User: The target is a putative peptidase from a viral metagenome.

Target sequence: MPTDYLSTVDMPLRLSMGRIRSQMQELGYGLLAYCGYRSPQEQARLYRRSRSYAEIVAKMAWYEQHGLSLLAQYLERVGPQAGQIGAHVTQAGPGESWHQYRQAVDAVPVVDSRLCWDYPAVTAAESDAWLMYQTLSGQEGLTWGGAWTVPDACHVQLSFAGSPLDRPYPSAAIAERQIVECAARYGWDD

Starting minibinder: MKKKLSKEERRYFRVMLRLFMAQLRRAKRQFRRIKSSGSKDSDDRSERFERFIDFVFQAIKLLFELLKMIKKGPSEEYRELLARSLREFIKE

Backbone model:
């Protein structure tokens, strides 16, 4: 069975995604969620993709400057993975992704059993599917990443645009506690 | 006089209208299910009614967005499309 990524996120987002998918299905369009919860470990590995050690040291320094020494250590310890060639796939380090907090989903429209990865779309039907995803996400009160300065059209989230770490938030300690719990559960080098 | 809408704006309105009408039709079908089921299980009746209310709320949210688009634009076309769709739905 394919992974049910919607089961990995908080209930309000899961219900919203269910309604979006159901409404698109009524018109013959699909919506496939392909990412929900993303561990800090997974986020760190994605962040390191196509980044030099010097770039990682700079990010670690940023974490240290903001009292997030565990995230800095975690980023240093998380080794490269296969496929770390090519463009950067994320600007978010560990702790900086709403996926880590179960508040984001990546999904892609489906037209005629084909995944519509291109945004902007190349066909009218695919353009309609993306407009449905965008429109219905807004109706659910979600933030859609396709409107961002650096677009991420597959991404929706419960919270406002920006990093979880950019606000007066309950604390960096919550993000670092999640890192420690993840490491204890899955190992530091997973 | 009347402002011409871009291809993108007309496309967006038509997609929104399709979504709105789909939710209205879902609500109508769900209402018919409530009437025809005759279920004696109060939990089942409650669940069916909540689904109906959800479809109505989804339709109302889409309607308000359509109305905002009509208000912002000088679009007699948009008003006529919405009115025609609703008249056809009511005839059903």
């Amino acid at each position: 069975m394919p992974t049910d990524y919607l089961s990995t996120v908080d209930m309000p987002l899961r219900l919203s995604m269910g309604r979006i998918r159901s409404q698109m299905q009524e018109l013959g369009y699909g919506l496939l969620a392909y990412c929900g919860y993303r561990s800090p470990q997974e986020q760190a590995r994605l962040y390191r993709r196509s980044r030099s050690y010097a770039e990682i040291v700079a990010k670690m320094a940023w974490y240290e400057q903001h009292g997030l020494s565990l995230l800095a250590q975690y980023l240093e310890r998380v080794g490269p993975q296969a496929g770390q060639i090519g463009a950067h796939v994320t600007q978010a380090g560990p702790g900086e992704s709403w996926h880590q907090y179960r508040q984001a989903v990546d999904a892609v429209p489906v037209v005629d059993s084909r995944l519509c990865w291109d945004y902007p779309a190349v066909t009218a039907a695919e353009s309609d599917a993306w407009l449905m995803y965008q429109t219905l996400s807004g109706q659910e009160g979600l933030t859609w990443g396709g409107a961002w300065t650096v677009p991420d059209a597959c991404h929706v989230q419960l919270s406002f645009a920006g990093s979880p770490l950019d606000r007066p938030y309950p604390s960096a300690a919550i993000a670092e506690r999640q890192i420690v719990e993840c490491a204890a559960r899955y190992g530091w080098d997973d | 006089m009347k402002k011409k809408l871009s291809k993108e704006e007309r496309r967006y309105f038509r997609v929104m209208l399709r979504l709105f009408m789909a939710q209205l039709r879902r609500a109508k079908r769900q209402f018919r299910r409530i009437k025809s089921s005759g279920s004696k299980d109060s939990d089942d009746r409650s669940e069916r009614f909540e689904r109906f209310i959800d479809f109505v709320f989804q339709a109302i949210k889409l309607l308000f967005e359509l109305l905002k688009m009509i208000k912002k634009g000088p679009s007699e076309e948009y008003r006529e499309l919405l009115a025609r769709s609703l008249r056809e739905f009511i005839k059903e």

None of these binders has been made or assayed, so all structures and binding effects are predictions.

The first candidate is Ala22Leu/Lys61Ile. Ala22, on binder helix 1, rests against target Glu26 and Leu27, while Lys61, on helix 2, hydrogen-bonds to the backbone of target Gln139. How does it fare?

Expert: It scores above the starting design and becomes the template for further mutations. Leu22 keeps both neighbours and also reaches target Gln23, whereas Ile61 makes no lasting contact. The larger side chain at 22 probably fills space against the target helix, though this pair cannot separate the two effects.

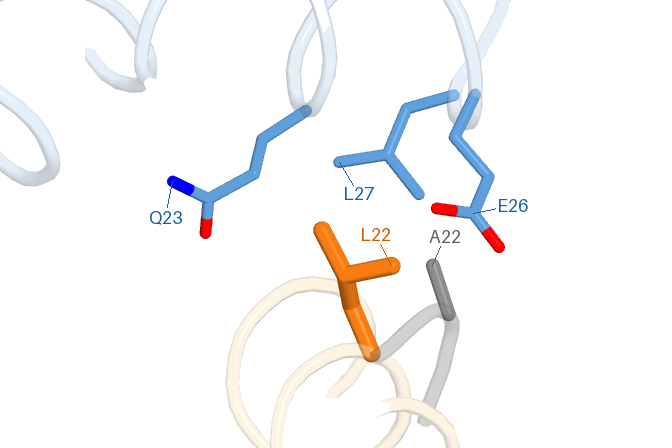
Ala22Leu beside target Gln23, Glu26 and Leu27, with the old side chain gray, the new one orange and target residues blue. Throughout, dashed lines are the polar contacts of just the one model drawn; the text goes by what most predictions agree on, which may be fewer bonds.

User: What about Leu62Ser? On helix 2, Leu62 only grazes target Thr135 and Gln139.

Expert: This scores above the template and replaces it. Ser62 hydrogen-bonds to Gln139, and binder Arg18 gains a bond to target Tyr29. A definite contact with the glutamine seems worth more than a glancing one.

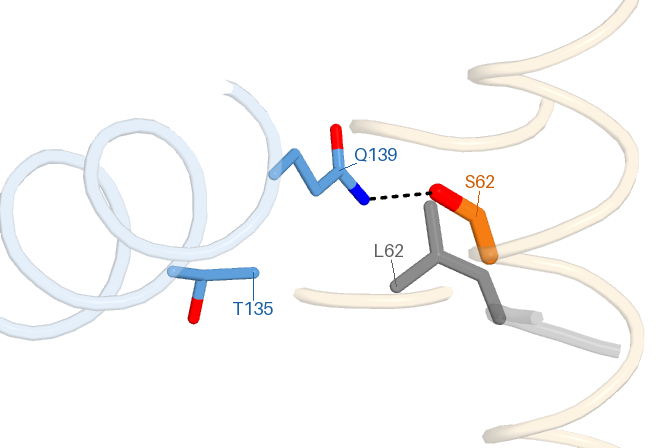
Leu62Ser near target Thr135 and Gln139.

User: And Ser62Phe, replacing that hydrogen bond to target Gln139?

Expert: The two score about level, so Ser62 stays. Phe62 lies against target Thr135 and Gln139, suggesting that ring packing can stand in for the bond.

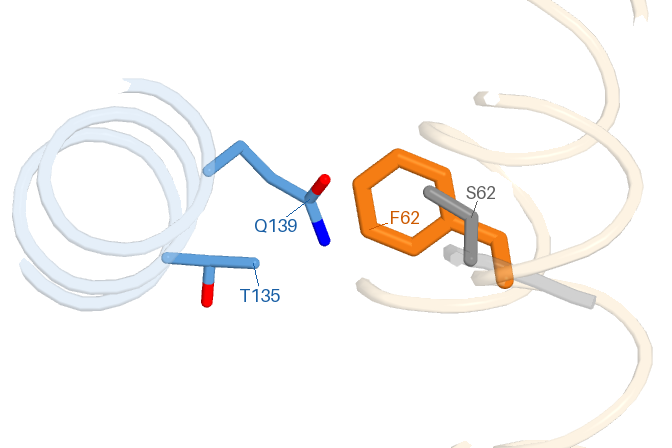
Ser62Phe with target Thr135 and Gln139.

User: Next is Arg11Ala/Leu22Val/Arg26Asp/Ile61Leu. On helix 1, Arg11 and Arg26 form salt bridges with target Asp128 and Glu26, respectively. Leu22 touches target Gln23, Glu26 and Leu27, and Ile61 now meets target Gln139.

Expert: It scores far below the template. Val22 and Leu61 keep the same neighbours, but Ala11 hardly reaches Asp128, and Asp26 puts a negative charge beside Glu26. Losing both salt bridges and adding repulsion is the likeliest cause, though no mutation is isolated.

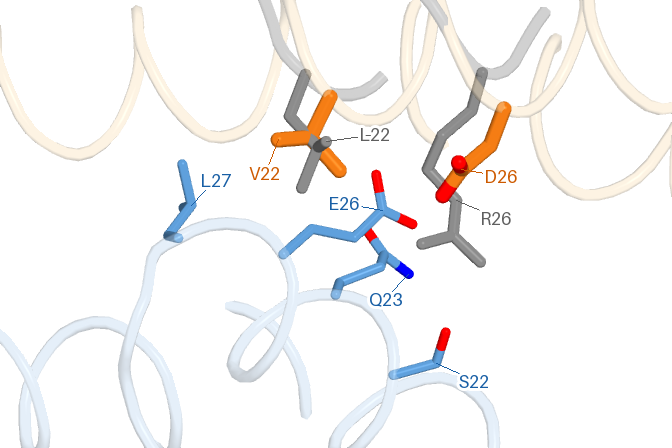
Leu22Val/Arg26Asp facing target Ser22, Gln23, Glu26 and Leu27.

User: What does Leu22Ala do alone, given the leucine's contacts with target Gln23, Glu26 and Leu27?

Expert: The reversion scores below the template. Ala22 only brushes Glu26 and Leu27, which supports the idea that leucine's reach improves packing here.

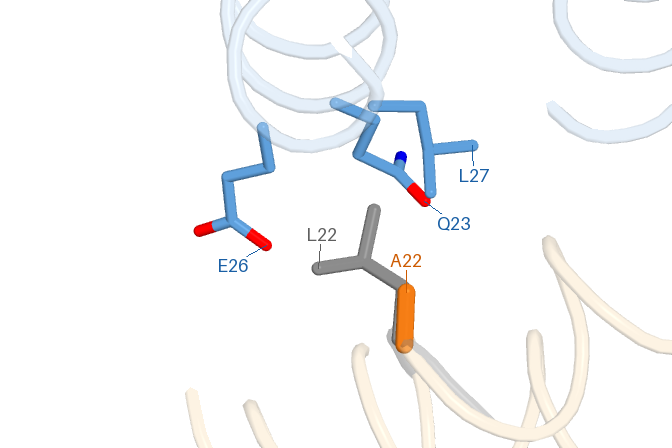
Leu22Ala beside target Gln23, Glu26 and Leu27.

User: And Ser62Ala, at the serine bonded to target Gln139?

Expert: That candidate falls far below the template. Ala62 has no stable contact, and hydrogen bonds from binder Gln23, Arg26 and Gln58 also disappear. Alanine offers neither serine's hydroxyl nor phenylalanine's broad surface, so this position appears to need some firm hold on Gln139.

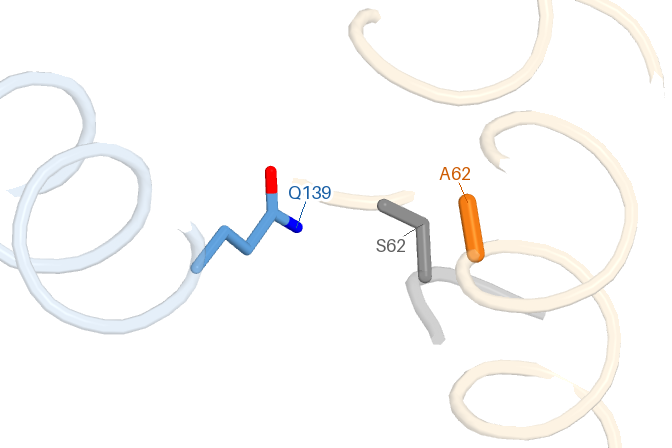
Ser62Ala next to target Gln139.

User: Consider Arg25Lys/Arg26Met/Arg29Glu/Gln58Glu. Binder Arg25 has no regular partner, Arg26 and Arg29 both pair with target Glu26, and Gln58 hydrogen-bonds to target Gln23 and Glu140.

Expert: It scores below the template. Lys25 and Glu29 make no lasting contact, and Met26 only leans on target Gln23. Glu58 keeps its bond to that glutamine but sits near the like-charged Glu140. Removing positive charge and adding negative charge probably suits this acidic surface poorly.

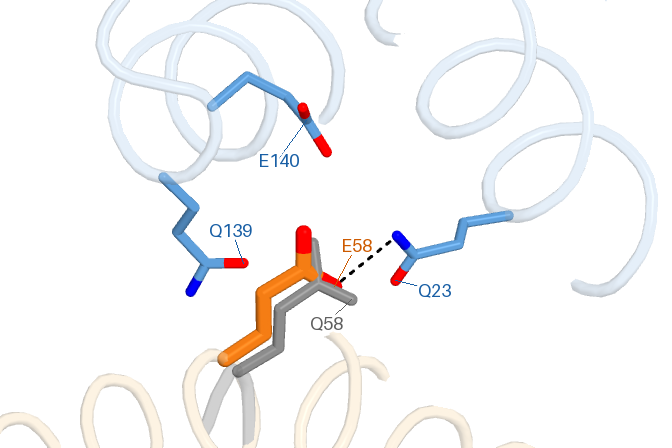
Gln58Glu among target Gln23, Gln139 and Glu140.

User: How about Val15Ile/Arg26Ala? Val15, on helix 1, nestles against target Asp128, Leu131 and Met132, and Arg26 bonds to target Ser22 and Glu26.

Expert: The pair scores below the template. Ile15 loses Leu131, and Ala26 no longer engages the target. The missing arginine contacts could explain this, but a poorer fit at 15 may contribute.

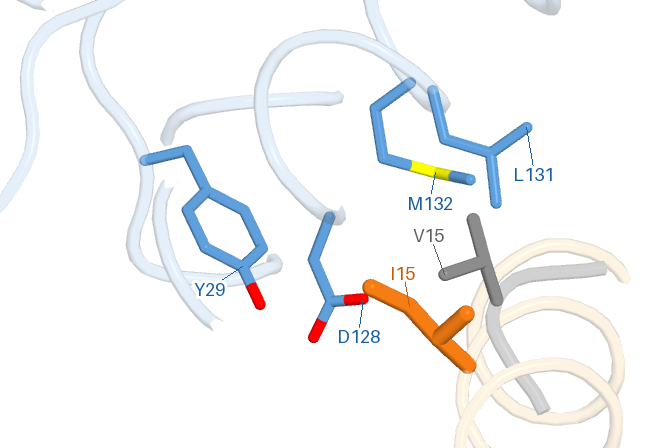
Val15Ile with target Tyr29, Asp128, Leu131 and Met132.

User: What happens with Arg18Asp/Leu19Met? On helix 1, Arg18 hydrogen-bonds to target Tyr29 and the backbone of Leu27, while Leu19 sits against target Leu27, Thr135 and Leu136.

Expert: It scores far below the template, and the binder cannot be placed reliably, so its new contacts are unknown. Aspartate cannot donate arginine's hydrogen bonds and may be repelled by target Asp128. Methionine's share is unclear.

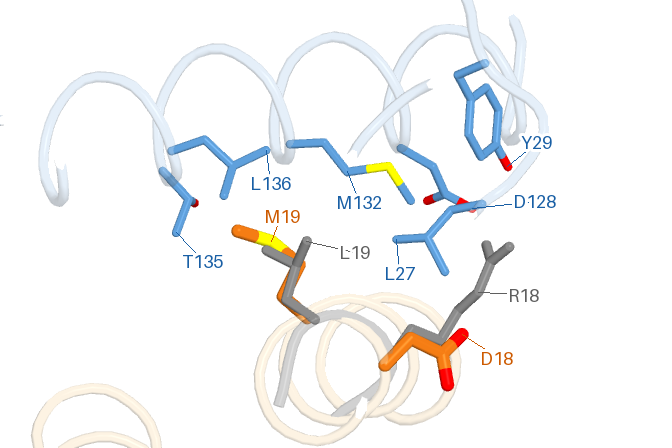
Arg18Asp/Leu19Met laid onto the template's pose, near target Leu27, Tyr29, Asp128 and Leu136.

User: Take Arg18Asp/Leu22Trp/Gln58Thr/Ile61Thr. Arg18 and Leu22 both contact target Leu27, Gln58 bonds to target Gln23 and Glu140, and Ile61 touches target Gln139.

Expert: This lands far below the template, with no trustworthy binding arrangement. Arg18Asp is shared with the previous candidate, making it a suspect, although the bulky tryptophan or either threonine could also matter.

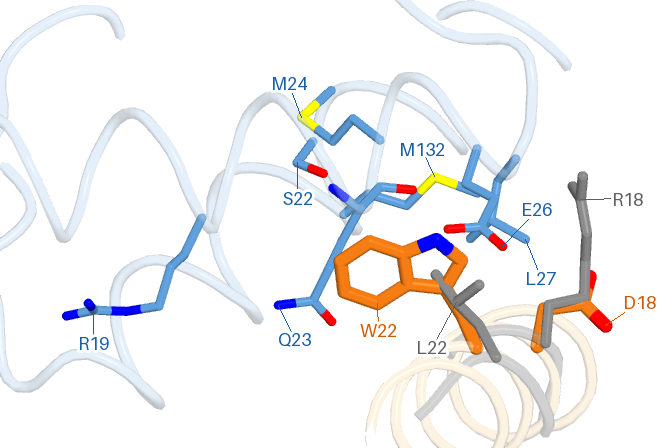
Arg18Asp/Leu22Trp overlaid on the template's pose, with target Gln23, Glu26, Leu27 and Met132.

User: And Arg11Thr/Val15Ala/Arg18Phe/Leu22Val? Arg11 and Val15 meet target Asp128 and Leu131, while Arg18 and Leu22 meet target Leu27.

Expert: Its score is far below the template's, and its placement is too uncertain to read contacts from. Removing two arginines and shrinking two nonpolar side chains plausibly strips too much from the binding face of helix 1.

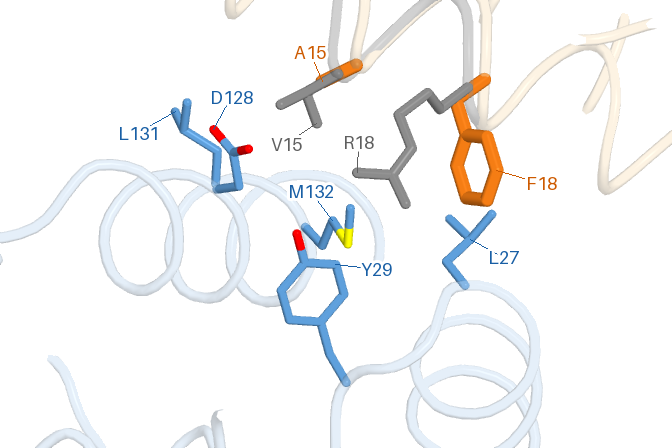
Val15Ala/Arg18Phe superimposed on the template's pose, by target Leu27, Tyr29, Asp128, Leu131 and Met132.

User: What of Leu19Gln alone, where the leucine contacts target Leu27, Thr135 and Leu136?

Expert: It scores far below the template and yields no dependable pose. Glutamine is close to leucine in size, so the likely trouble is burying a polar amide against a mostly hydrophobic patch.

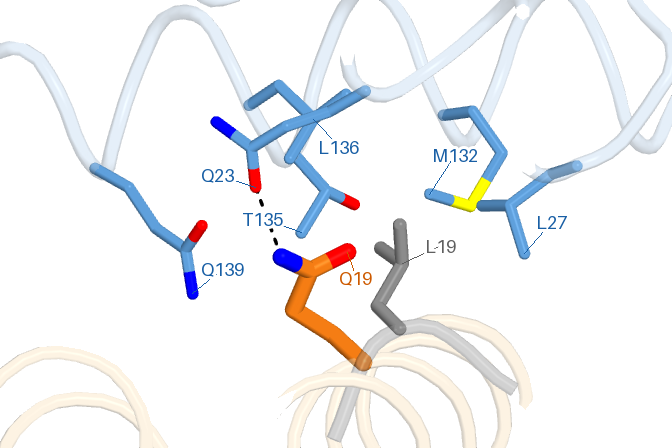
Leu19Gln with target Leu27, Met132, Thr135 and Leu136.

User: Next is Tyr12Gln/Leu19Ile/Gly38Thr/Glu65Gln. Tyr12 touches target Leu131, and Leu19 occupies that same patch. Binder Gly38, in a loop, and Glu65, on helix 2, have no consistent target contacts.

Expert: This candidate scores above the template, and all four mutations carry forward. Gln12 still touches Leu131, Ile19 trades target Leu27 for Met132, and Thr38 stays out of the interface. Gln65 adds a hydrogen bond to target Gln139. Elsewhere, binder Arg18 gains a salt bridge with target Asp128, while Gln58 loses its bond to target Glu140. The new polar contacts and hydrophobic repacking may both help, but no single mutation can take the credit.

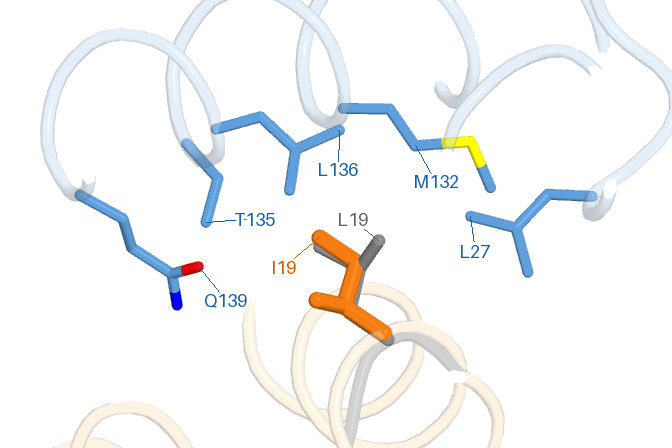
Leu19Ile among target Leu27, Met132, Thr135, Leu136 and Gln139.

User: How does Arg11Met/Arg18Glu compare? Both arginines now pair with target Asp128, and they bond to the target backbone at Ala124 and Leu27, respectively.

Expert: It scores far below the new template, and the binder shifts position. Met11 touches only target Ser127, and Glu18 skims target Leu27 and Met132. Leaving Asp128 without either positive partner probably loosens this end of the modelled interface.

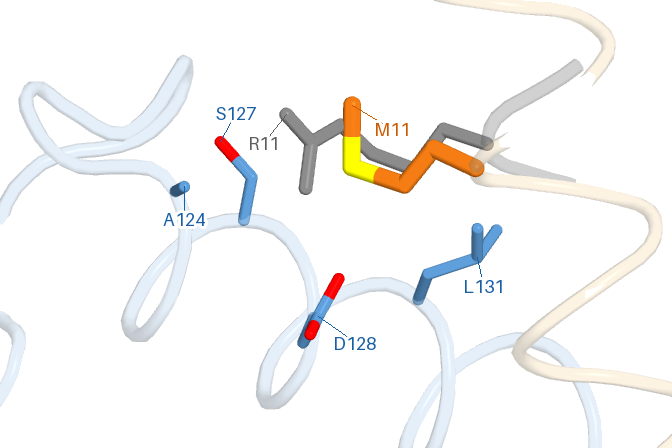
Arg11Met beside target Ala124, Ser127, Asp128 and Leu131.

User: And Asp43Glu, at a helix 2 position with no persistent target contact?

Expert: The score is essentially unchanged, so the template keeps Asp43. Glu43 also lies away from the target and carries the same charge, which presumably explains the indifference.

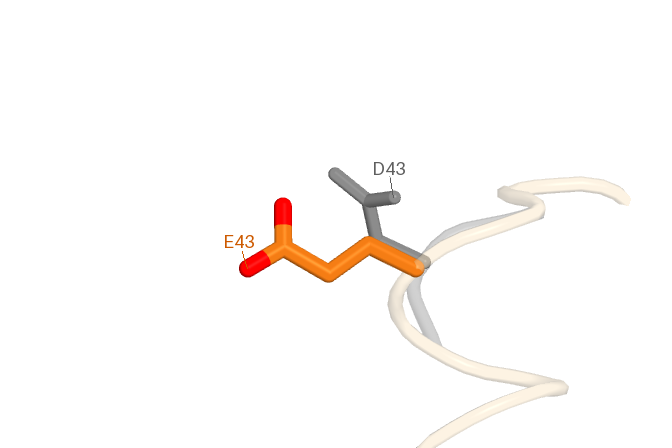
Asp43Glu, with no target residue close enough to draw.

User: What about Arg18Ala/Leu22Phe? Arg18 holds target Asp128 and the Leu27 backbone, and Leu22 lies against target Gln23, Glu26 and Leu27.

Expert: Together they score far below the template. Ala18 scarcely reaches Leu27. Phe22 keeps leucine's neighbours, but binder Arg26 loses its bonds to target Ser22 and Glu26. Losing Arg18 is probably costly, and the ring may also disturb Arg26.

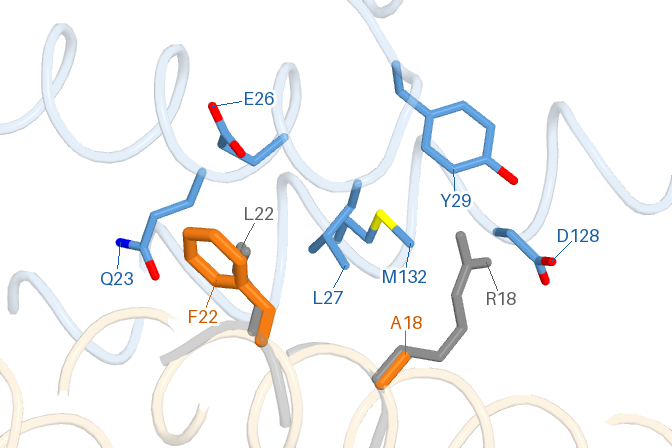
Arg18Ala/Leu22Phe with target Gln23, Glu26, Leu27 and Asp128.

User: Which design is best overall, and what does this target want from a binder?

Expert: The best carries Tyr12Gln/Leu19Ile/Ala22Leu/Gly38Thr/Lys61Ile/Leu62Ser/Glu65Gln. It scores far above the starting design, and its interface is predicted with confidence.

Its sequence: MKKKLSKEERRQFRVMLRIFMLQLRRAKRQFRRIKSSTSKDSDDRSERFERFIDFVFQAIISLFQLLKMIKKGPSEEYRELLARSLREFIKE

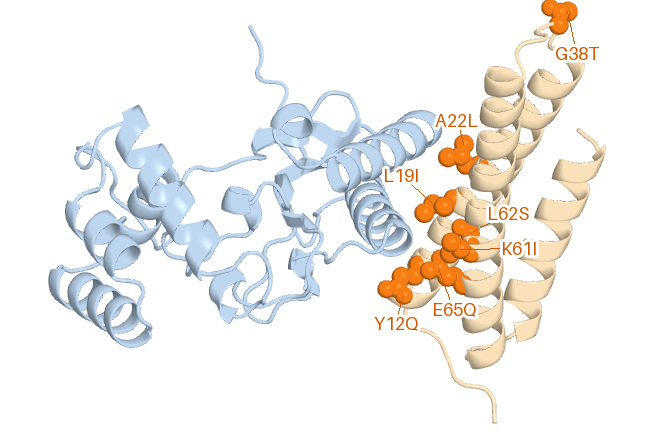
The whole final complex, with the target pale blue, the binder pale orange and side chains that differ from the start as orange spheres.

The predictions favor a binder helix with a nonpolar centre flanked by arginines. Val15, Ile19 and Leu22 cover the target surface around Leu27, Leu131, Met132 and Leu136. Position 19 suits leucine or isoleucine, and position 22 prefers leucine to alanine. Binder Arg11 and Arg18 pair with target Asp128, while Arg26 and Arg29 pair with target Glu26. Every candidate replacing any of these four arginines scores lower, although none changes one alone.

On helix 2, the predictions favor engaging target Gln139, through serine's hydrogen bond or phenylalanine's packing at 62, and possibly through glutamine at 65. They argue against glutamine at 19 and alanine at 22 or 62 and, less directly, against acidic side chains facing target Glu26, Asp128 or Glu140.